# Side-chain swaps in a nanobody against a GMP phosphodiesterase delta domain

A phenylalanine set among glutamates in a long loop marks this site on a GMP phosphodiesterase delta subunit domain-containing protein from Ecdysozoa. All structures and binding effects described here are computed predictions, not experimental measurements.

Target: MSVVGKKLSSSIAAQGADTEGPSPTTPTAATGGTSVQSTVTPDYVLQLNKITDDYLCTPDANIYEIDFTRFKIRDLESGAVLFEIAKPSLSDITHTAGSDTKAKDSVASTTNDEPAGAPSAATTTTTGTEDTEETFEPNAGRYVRYQFTPQFLKLKTVGATVEFTVGSKSVKNFRMIERHFFKDRLLKTFDFEFGYCIPFSKNTCEHIYEFPTIPPDLVNEMIQHPFETRSDSFYFVDGCLVMHNKADYAYNGGL

Starting nanobody (VHH): QVQLVETGGGLVQTGGSLRLSCKASGRTSGINLMGWFRQAPGKERDFVAKIRGSDDRTTYADSVKGRFTISRDNASNMVYLLMNNLKPEDTAVYYCAARQRYPFLGGISSSTVYWGQGTQVTVSS

A model of the two together, with the target as the first chain:
Amino acid sequence: MSVVGKKLSSSIAAQGADTEGPSPTTPTAATGGTSVQSTVTPDYVLQLNKITDDYLCTPDANIYEIDFTRFKIRDLESGAVLFEIAKPSLSDITHTAGSDTKAKDSVASTTNDEPAGAPSAATTTTTGTEDTEETFEPNAGRYVRYQFTPQFLKLKTVGATVEFTVGSKSVKNFRMIERHFFKDRLLKTFDFEFGYCIPFSKNTCEHIYEFPTIPPDLVNEMIQHPFETRSDSFYFVDGCLVMHNKADYAYNGGL
Amino acid sequence: QVQLVETGGGLVQTGGSLRLSCKASGRTSGINLMGWFRQAPGKERDFVAKIRGSDDRTTYADSVKGRFTISRDNASNMVYLLMNNLKPEDTAVYYCAARQRYPFLGGISSSTVYWGQGTQVTVSS
């Protein structure tokens, strides 16, 4: 069973976009409403003017056990597959001799491990370290550092095929809002709907990423400042934030 | 898929040395942590040592610290465990483990853990 996501249009923050500093926009002064403010909503994240300093939810917010298992992107202009990655199924893993993915997650620890700071890998798609990167337990990370070539910035439209599974709860109104910034300048907002997923389902969704047209001077700045292009991805189920992922990007081909 | 194959086990006398090797083969891109566990008869599998792929940071179980050394050769996808001053309580099946990351788009990453078949180490008193 597959779920076809609906692509929602998003605005492009071109050179004329308001780049007002991240002044504390704190008290929803414009509305003057009551101070009911315990829930992060789609409207809230759509109005952010910078990458958030902290994650807006914990990993435990994923009560639906949404687990991404395969990703493929292709250039819709040429039809070429640019990137495809899938993690193996549980049966494939258990067929490996001596393997037991459920064994002793608690014993794979040391008392002296620390979360690592910013990653230093220049040429690989490595992530900054989180607690879970230093254990032998299969888990999901919430941060990825991407290393692309300058040619990636010339893409216009890519098709993204995403595969994921859900747990024992039905998933209503599954939606992802992803915001891309270079430094403090909004480049693009993507707003995708995945829809409804029944319990224990495996779902496939295709989304169209329409890349922004970026002026040549800005492209050069992005290439010359690796990892200063960043994104926040916010996943909502029925308007409630369940996942928050962060990424940063280099476009210098690893140089 | 990733396959891990251990070699170098065997029979050795107390105080002796062995060097275990683990070769990772198949689709090995994204392996960012490798290590060794051991399982004595009738016991649970215990952590021995691990090495982080990004900077070679090593961690050891207290019972082997100072006697065992983990190292790797990134170019060949090999990890090694040099075991010195072996004791009878080191007798176990030694398993290689590898963690592979899957960096999807949207800041999503996932991981899978692979295990080898194990190699027997027997330390005679």

Numbering is sequential along each chain. All swaps are in the binder, and each design is built on and compared with the running best.

## 1. G106A + T112R

G106A + T112R is predicted to diminish binding sharply. In the starting CDR3, the G106 backbone hydrogen-bonds to target Y146 and S233, while T112 rests against target I93. Arginine may suit that nonpolar neighbour poorly, but the variant cannot be placed reliably, and neither swap is isolated.

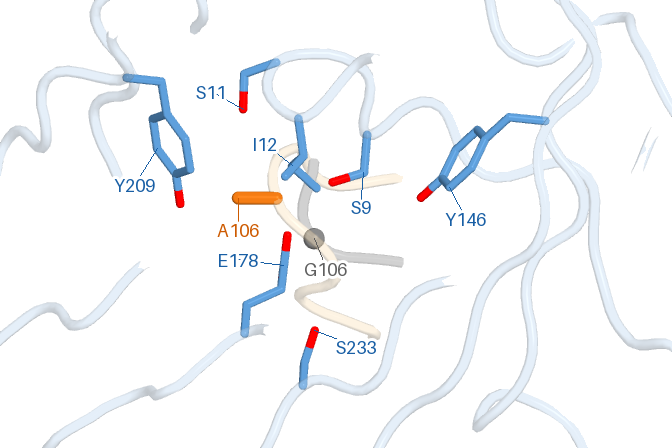
G106A near target Y146, E178, Y209 and S233, with the old residue gray, the new one orange and target residues blue. Each close-up shows one of several predicted models, with close polar atoms joined by dashes; some don't hold up in repeat predictions, and the text doesn't count them.

## 2. R99L + S109L

Predicted binding diminishes greatly with R99L + S109L. In CDR3, R99 hydrogen-bonds to target N139 and the backbone of T132 and E133, while binder S109 pairs backbones with target G141. The new contacts are uncertain, but leucine side chains offer this polar loop no hydrogen bonds.

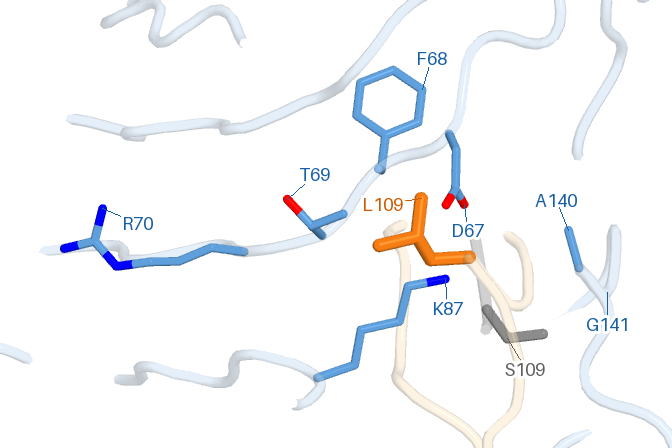
S109L laid onto the earlier pose, near target F68, K87 and G141.

## 3. R101P + Y102L

R101P + Y102L is expected to diminish binding severely. CDR3 residue R101 touches target T127, and binder Y102 lies across target I85, A86 and K87. No dependable arrangement emerges afterwards. Proline may distort the loop, and leucine may cover the strand less well than a ring.

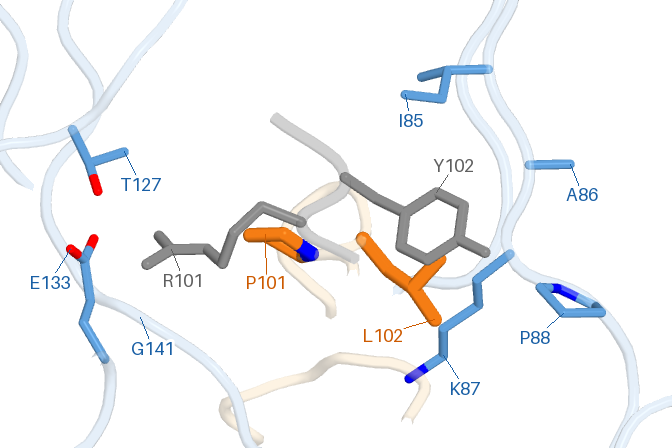
R101P + Y102L laid onto the earlier pose, near target I85, A86, K87 and T127.

## 4. L33D + A98T

With L33D + A98T, modelled binding is greatly diminished. L33 in CDR1 nestles against target E134, T135 and F136, the loop phenylalanine, which A98 in CDR3 only grazes. The variant's position is unresolved, but aspartate plausibly sacrifices nonpolar contact while repelling the target's glutamates.

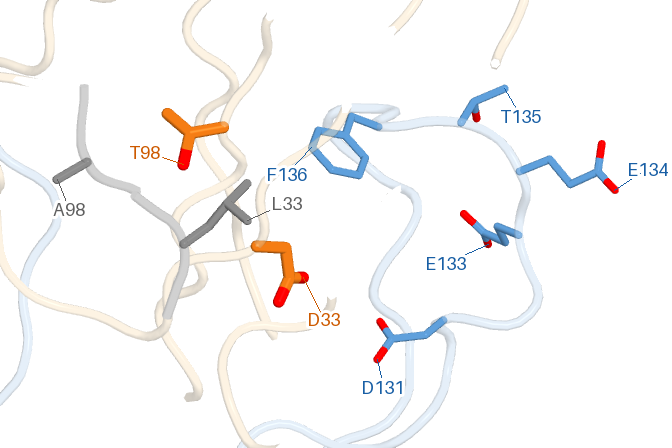
L33D + A98T with target E133, E134, T135 and F136.

## 5. G107D + V113A

The CDR3 pair G107D + V113A is predicted to diminish binding steeply. The G107 backbone hydrogen-bonds to target Y143, Y146 and N245, and binder V113 contacts target F136, E137 and P138. With no trustworthy new geometry, crowding by aspartate and lost packing with alanine are both possible causes.

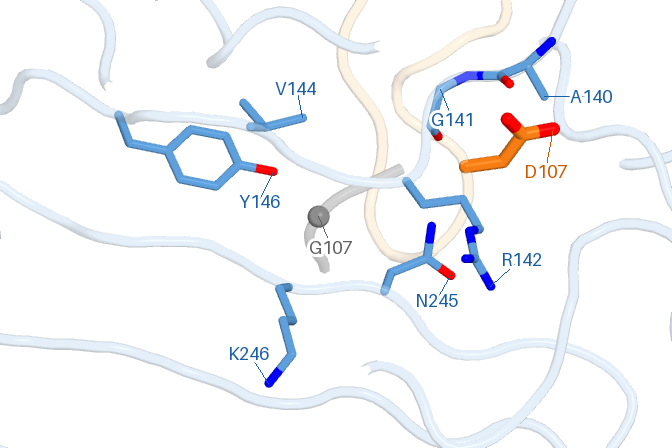
G107D laid onto the earlier pose, near target R142, V144, Y146 and N245.

## 6. K50L + Y102R

Computed binding diminishes sharply after K50L + Y102R. K50 in CDR2 hydrogen-bonds to the target's E134 backbone and leans on its F136, while binder Y102 covers target I85 to K87. The new interface is undetermined. Leucine cannot supply lysine's hydrogen bond, and arginine may be repelled by target K87.

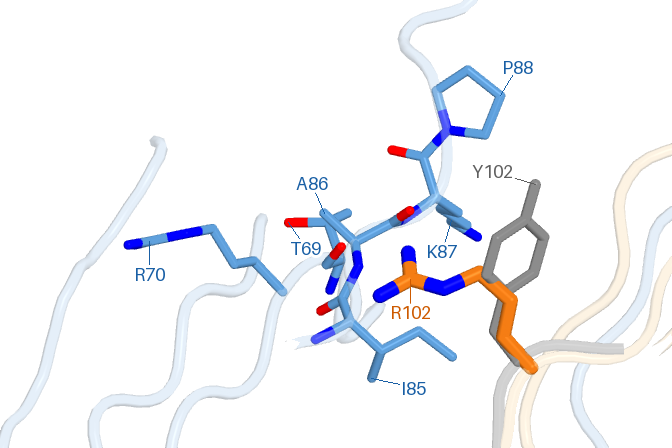
Y102R laid onto the earlier pose, near target R70, I85, K87 and P88.

## 7. R52Q + T112D

R52Q + T112D is predicted to diminish binding. In CDR2, Q52 trades a salt bridge with target E134 for hydrogen bonds to the backbone of target T132 and E134. Binder D112 loses target I93 and only brushes K87 and P88.

The binder shifts: its K50 and R99 gain salt bridges to target E133 and E134, respectively, while its Y102 loses target A86. The gains apparently fail to offset the losses.

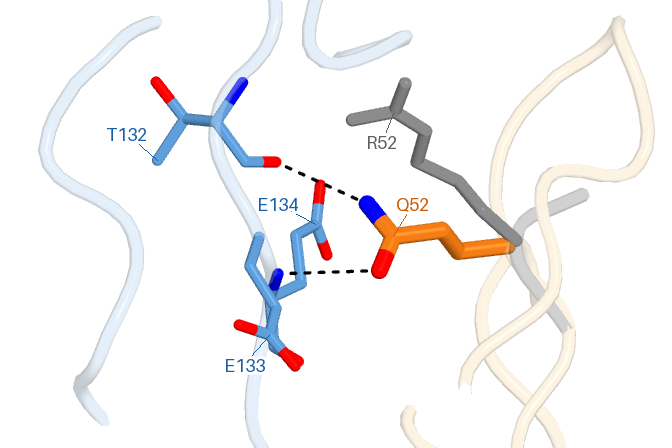
R52Q near target T132, E133 and E134, with the old binder laid onto the new pose.

## 8. G106S + T112V

G106S + T112V is predicted to boost binding and becomes the running best. In a shifted pose, binder S106 keeps the backbone bond to target Y146, loses that to S233, and gains hydrogen bonds to target E178 and Y209. Binder V112 still meets target I93.

A hydroxyl reaching polar partners and a fully nonpolar neighbour for isoleucine could each contribute. Since serine fits, size alone is unlikely to rule out the alanine of design 1.

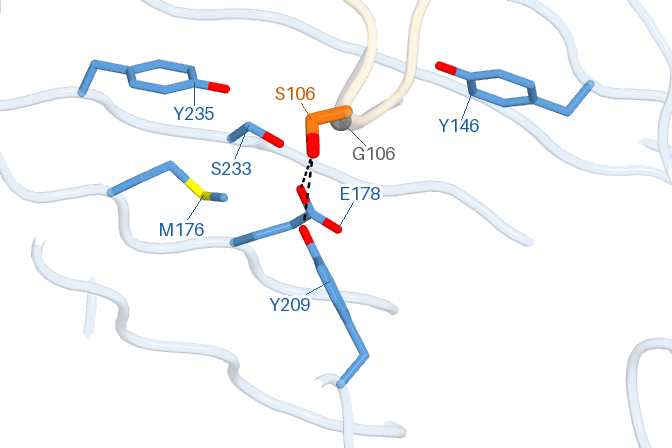
G106S with target Y146, E178, Y209 and S233.

## 9. L33R + S110R

L33R + S110R greatly diminishes predicted binding. Binder L33 lies against target E134 to F136, and S110 in CDR3 hydrogen-bonds to target K87. The variant has no reliable placement, but R110 could repel that lysine. Both charges tried at binder position 33 accompany losses, hinting that nonpolar packing matters there.

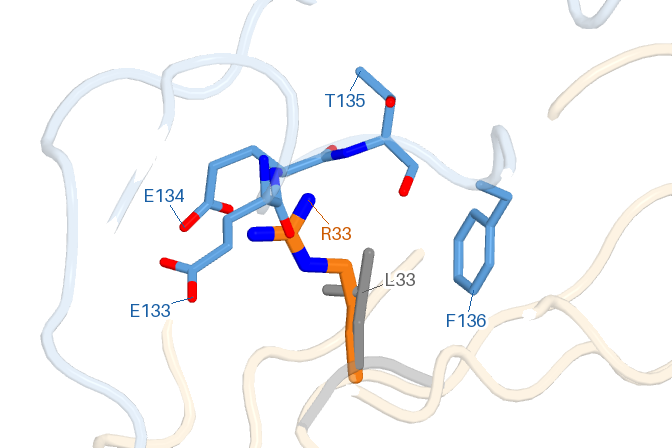
L33R laid onto the earlier pose, near target E133, E134, T135 and F136.

## 10. S54R + F104L

Binding is expected to diminish severely with S54R + F104L. S54 in CDR2 has no stable partner, whereas F104 in CDR3 sits among target F68, T69, F71, I85 and K87. Leucine may underfill this partly aromatic pocket, although the new contacts are uncertain and R54 could also contribute.

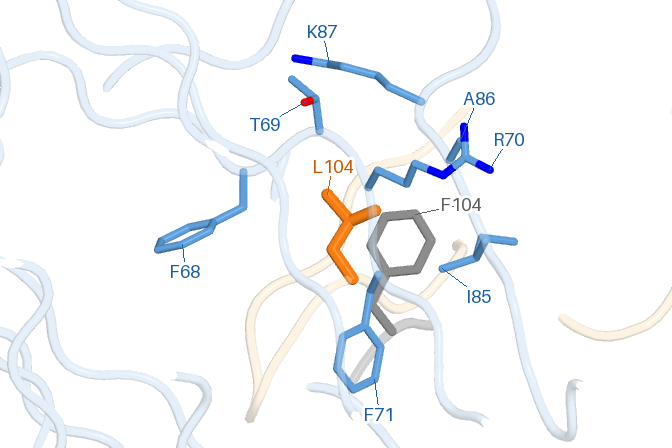
F104L with target F68, T69, F71, I85 and K87.

## 11. R99K + Y102F

Modelled binding gets a boost from R99K + Y102F, and both swaps are carried forward. As the pose shifts, binder K99 retains hydrogen bonds to target N139 and the T135 backbone, adds the target's E137 backbone, and gives up packing against its E133 and F136. Binder F102 covers target I85 to P88, as tyrosine does.

Lysine may fit the loop's carbonyls better, and the tyrosine hydroxyl seems dispensable, but their contributions cannot be separated.

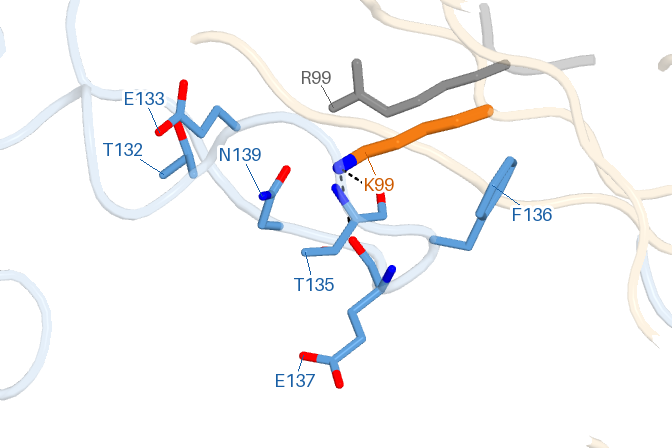
R99K with target E133, T135, F136, E137 and N139.

## 12. S110N + V112T

S110N + V112T is predicted to diminish binding greatly. Binder S110 hydrogen-bonds to target K87, and binder V112 touches target K87, P88 and I93. The replacements cannot be located with confidence. Because the starting design accommodates T112, suspicion falls more on the larger asparagine, though the reversion may also cost something.

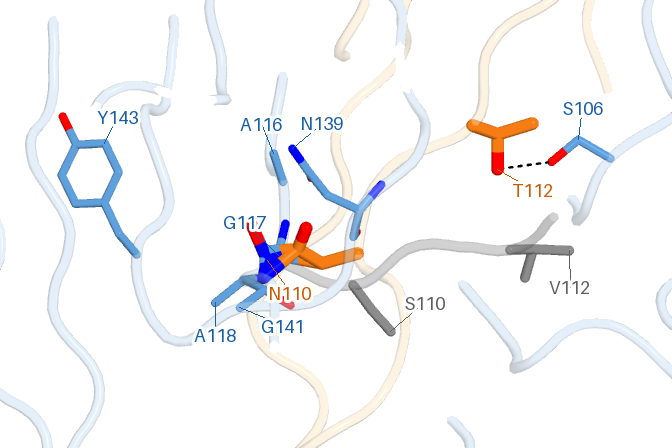
S110N + V112T with target N139, G141 and Y143.

## 13. S29F + R52Y

Together, S29F + R52Y boost predicted binding and join the running best. In CDR1, F29 reaches target E114, whereas serine has no lasting contact. Binder R52 by now only skims target E134, while Y52 lies against it and hydrogen-bonds to its backbone.

Elsewhere, binder R101 gains a salt bridge to target E134 and a hydrogen bond to target N139, and binder S106 loses its bond to target Y209. Either ring may help by extending contact with the target's loops.

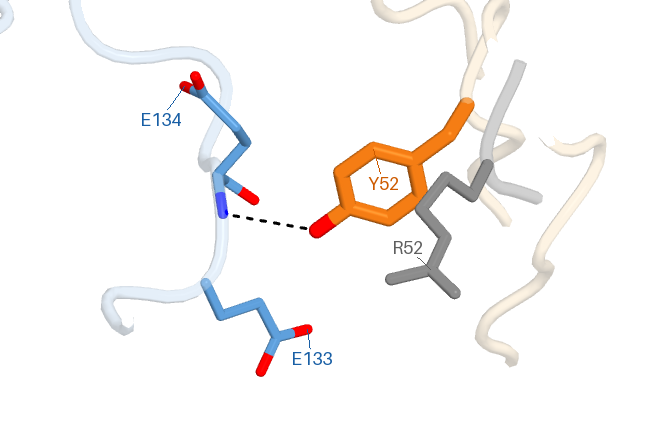
R52Y with target E133 and E134.

## 14. G30F + F104Q

With G30F + F104Q, computed binding diminishes steeply. G30 in CDR1 makes no consistent contact, while binder F104 fits against target F68, T69, F71 and I85. No clear binding mode remains. Polar glutamine probably suits that pocket poorly, and replacing glycine could also strain CDR1.

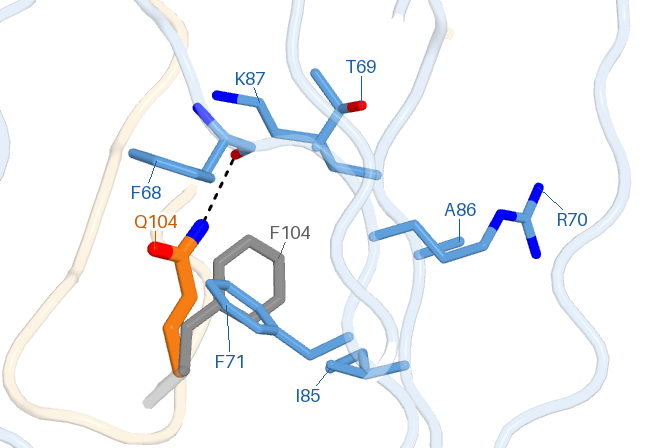
F104Q with target F68, T69, F71 and I85.

## 15. I108Y + S109K

I108Y + S109K is expected to diminish binding sharply. In CDR3, I108 contacts target F68 and Y235, and binder S109 hydrogen-bonds to the target's G141 backbone. The resulting geometry is unreliable, but the larger side chains may crowd this stretch, as leucine at position 109 might in design 2.

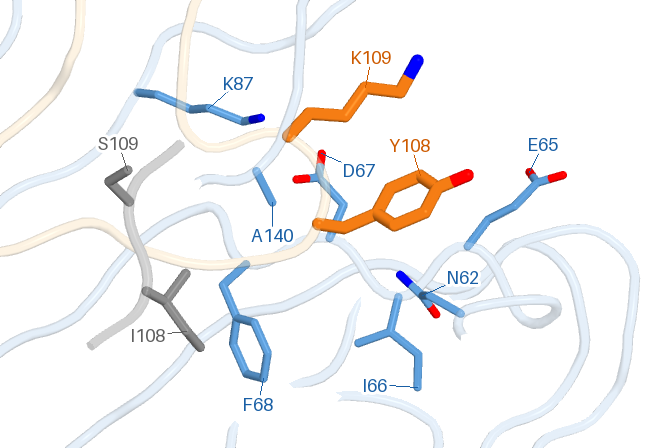
I108Y + S109K laid onto the earlier pose, near target D67, F68, K87 and A140.

## 16. G35D + Y114F

Predicted binding is severely diminished by G35D + Y114F. G35 in CDR1 lightly touches target F136, and Y114 in CDR3 rests on target I93. The variant lacks a credible placement. Aspartate may bury a charge beside the target's ring, while the contacts suggest no clear penalty for losing the tyrosine hydroxyl.

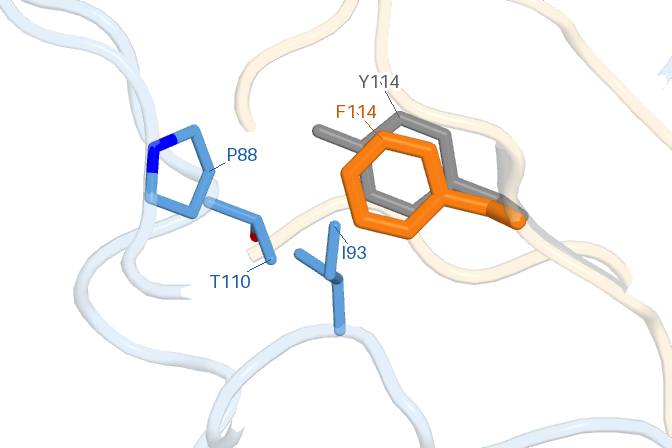
Y114F laid onto the earlier pose, near target P88, I93 and T110.

## What the target wants from a binder

The overall best is design 13, carrying S29F + R52Y + R99K + Y102F + G106S + T112V. It is predicted to bind far better than the start, with a confidently modelled interface.

Final nanobody: QVQLVETGGGLVQTGGSLRLSCKASGRTFGINLMGWFRQAPGKERDFVAKIYGSDDRTTYADSVKGRFTISRDNASNMVYLLMNNLKPEDTAVYYCAAKQRFPFLSGISSSVVYWGQGTQVTVSS

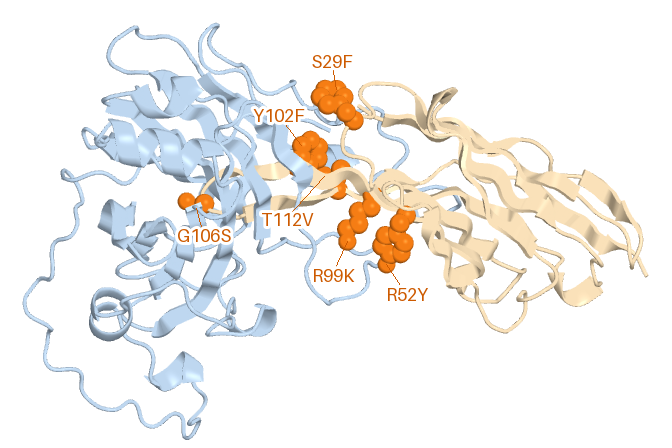
The final complex, with the target pale blue, the binder pale orange and side chains that differ from the start as orange spheres.

The predictions favor an interface carried mainly by CDR3. Binder positions 102 and 104 suit aromatic rings along the target's strands, with nonpolar L105 and I108 nearby and valine at 112 against target I93. Small binder residues at 106, 107 and 109 to 111 supply hydrogen bonds, many through the backbone.

At the acidic loop, the models favor surrounding target F136 with nonpolar binder residues L33, F37, A97 and V113. Binder K50, K99 and R101 pair with the neighbouring glutamates, and rings at binder positions 29 and 52 add contact with target E114 and E134.

The predictions discourage charge at binder positions 33, 35, 107 and 112, extra bulk at 108 to 110, and loss of the rings at 102 and 104. Because every swap comes with a partner, these single-position preferences remain inferences.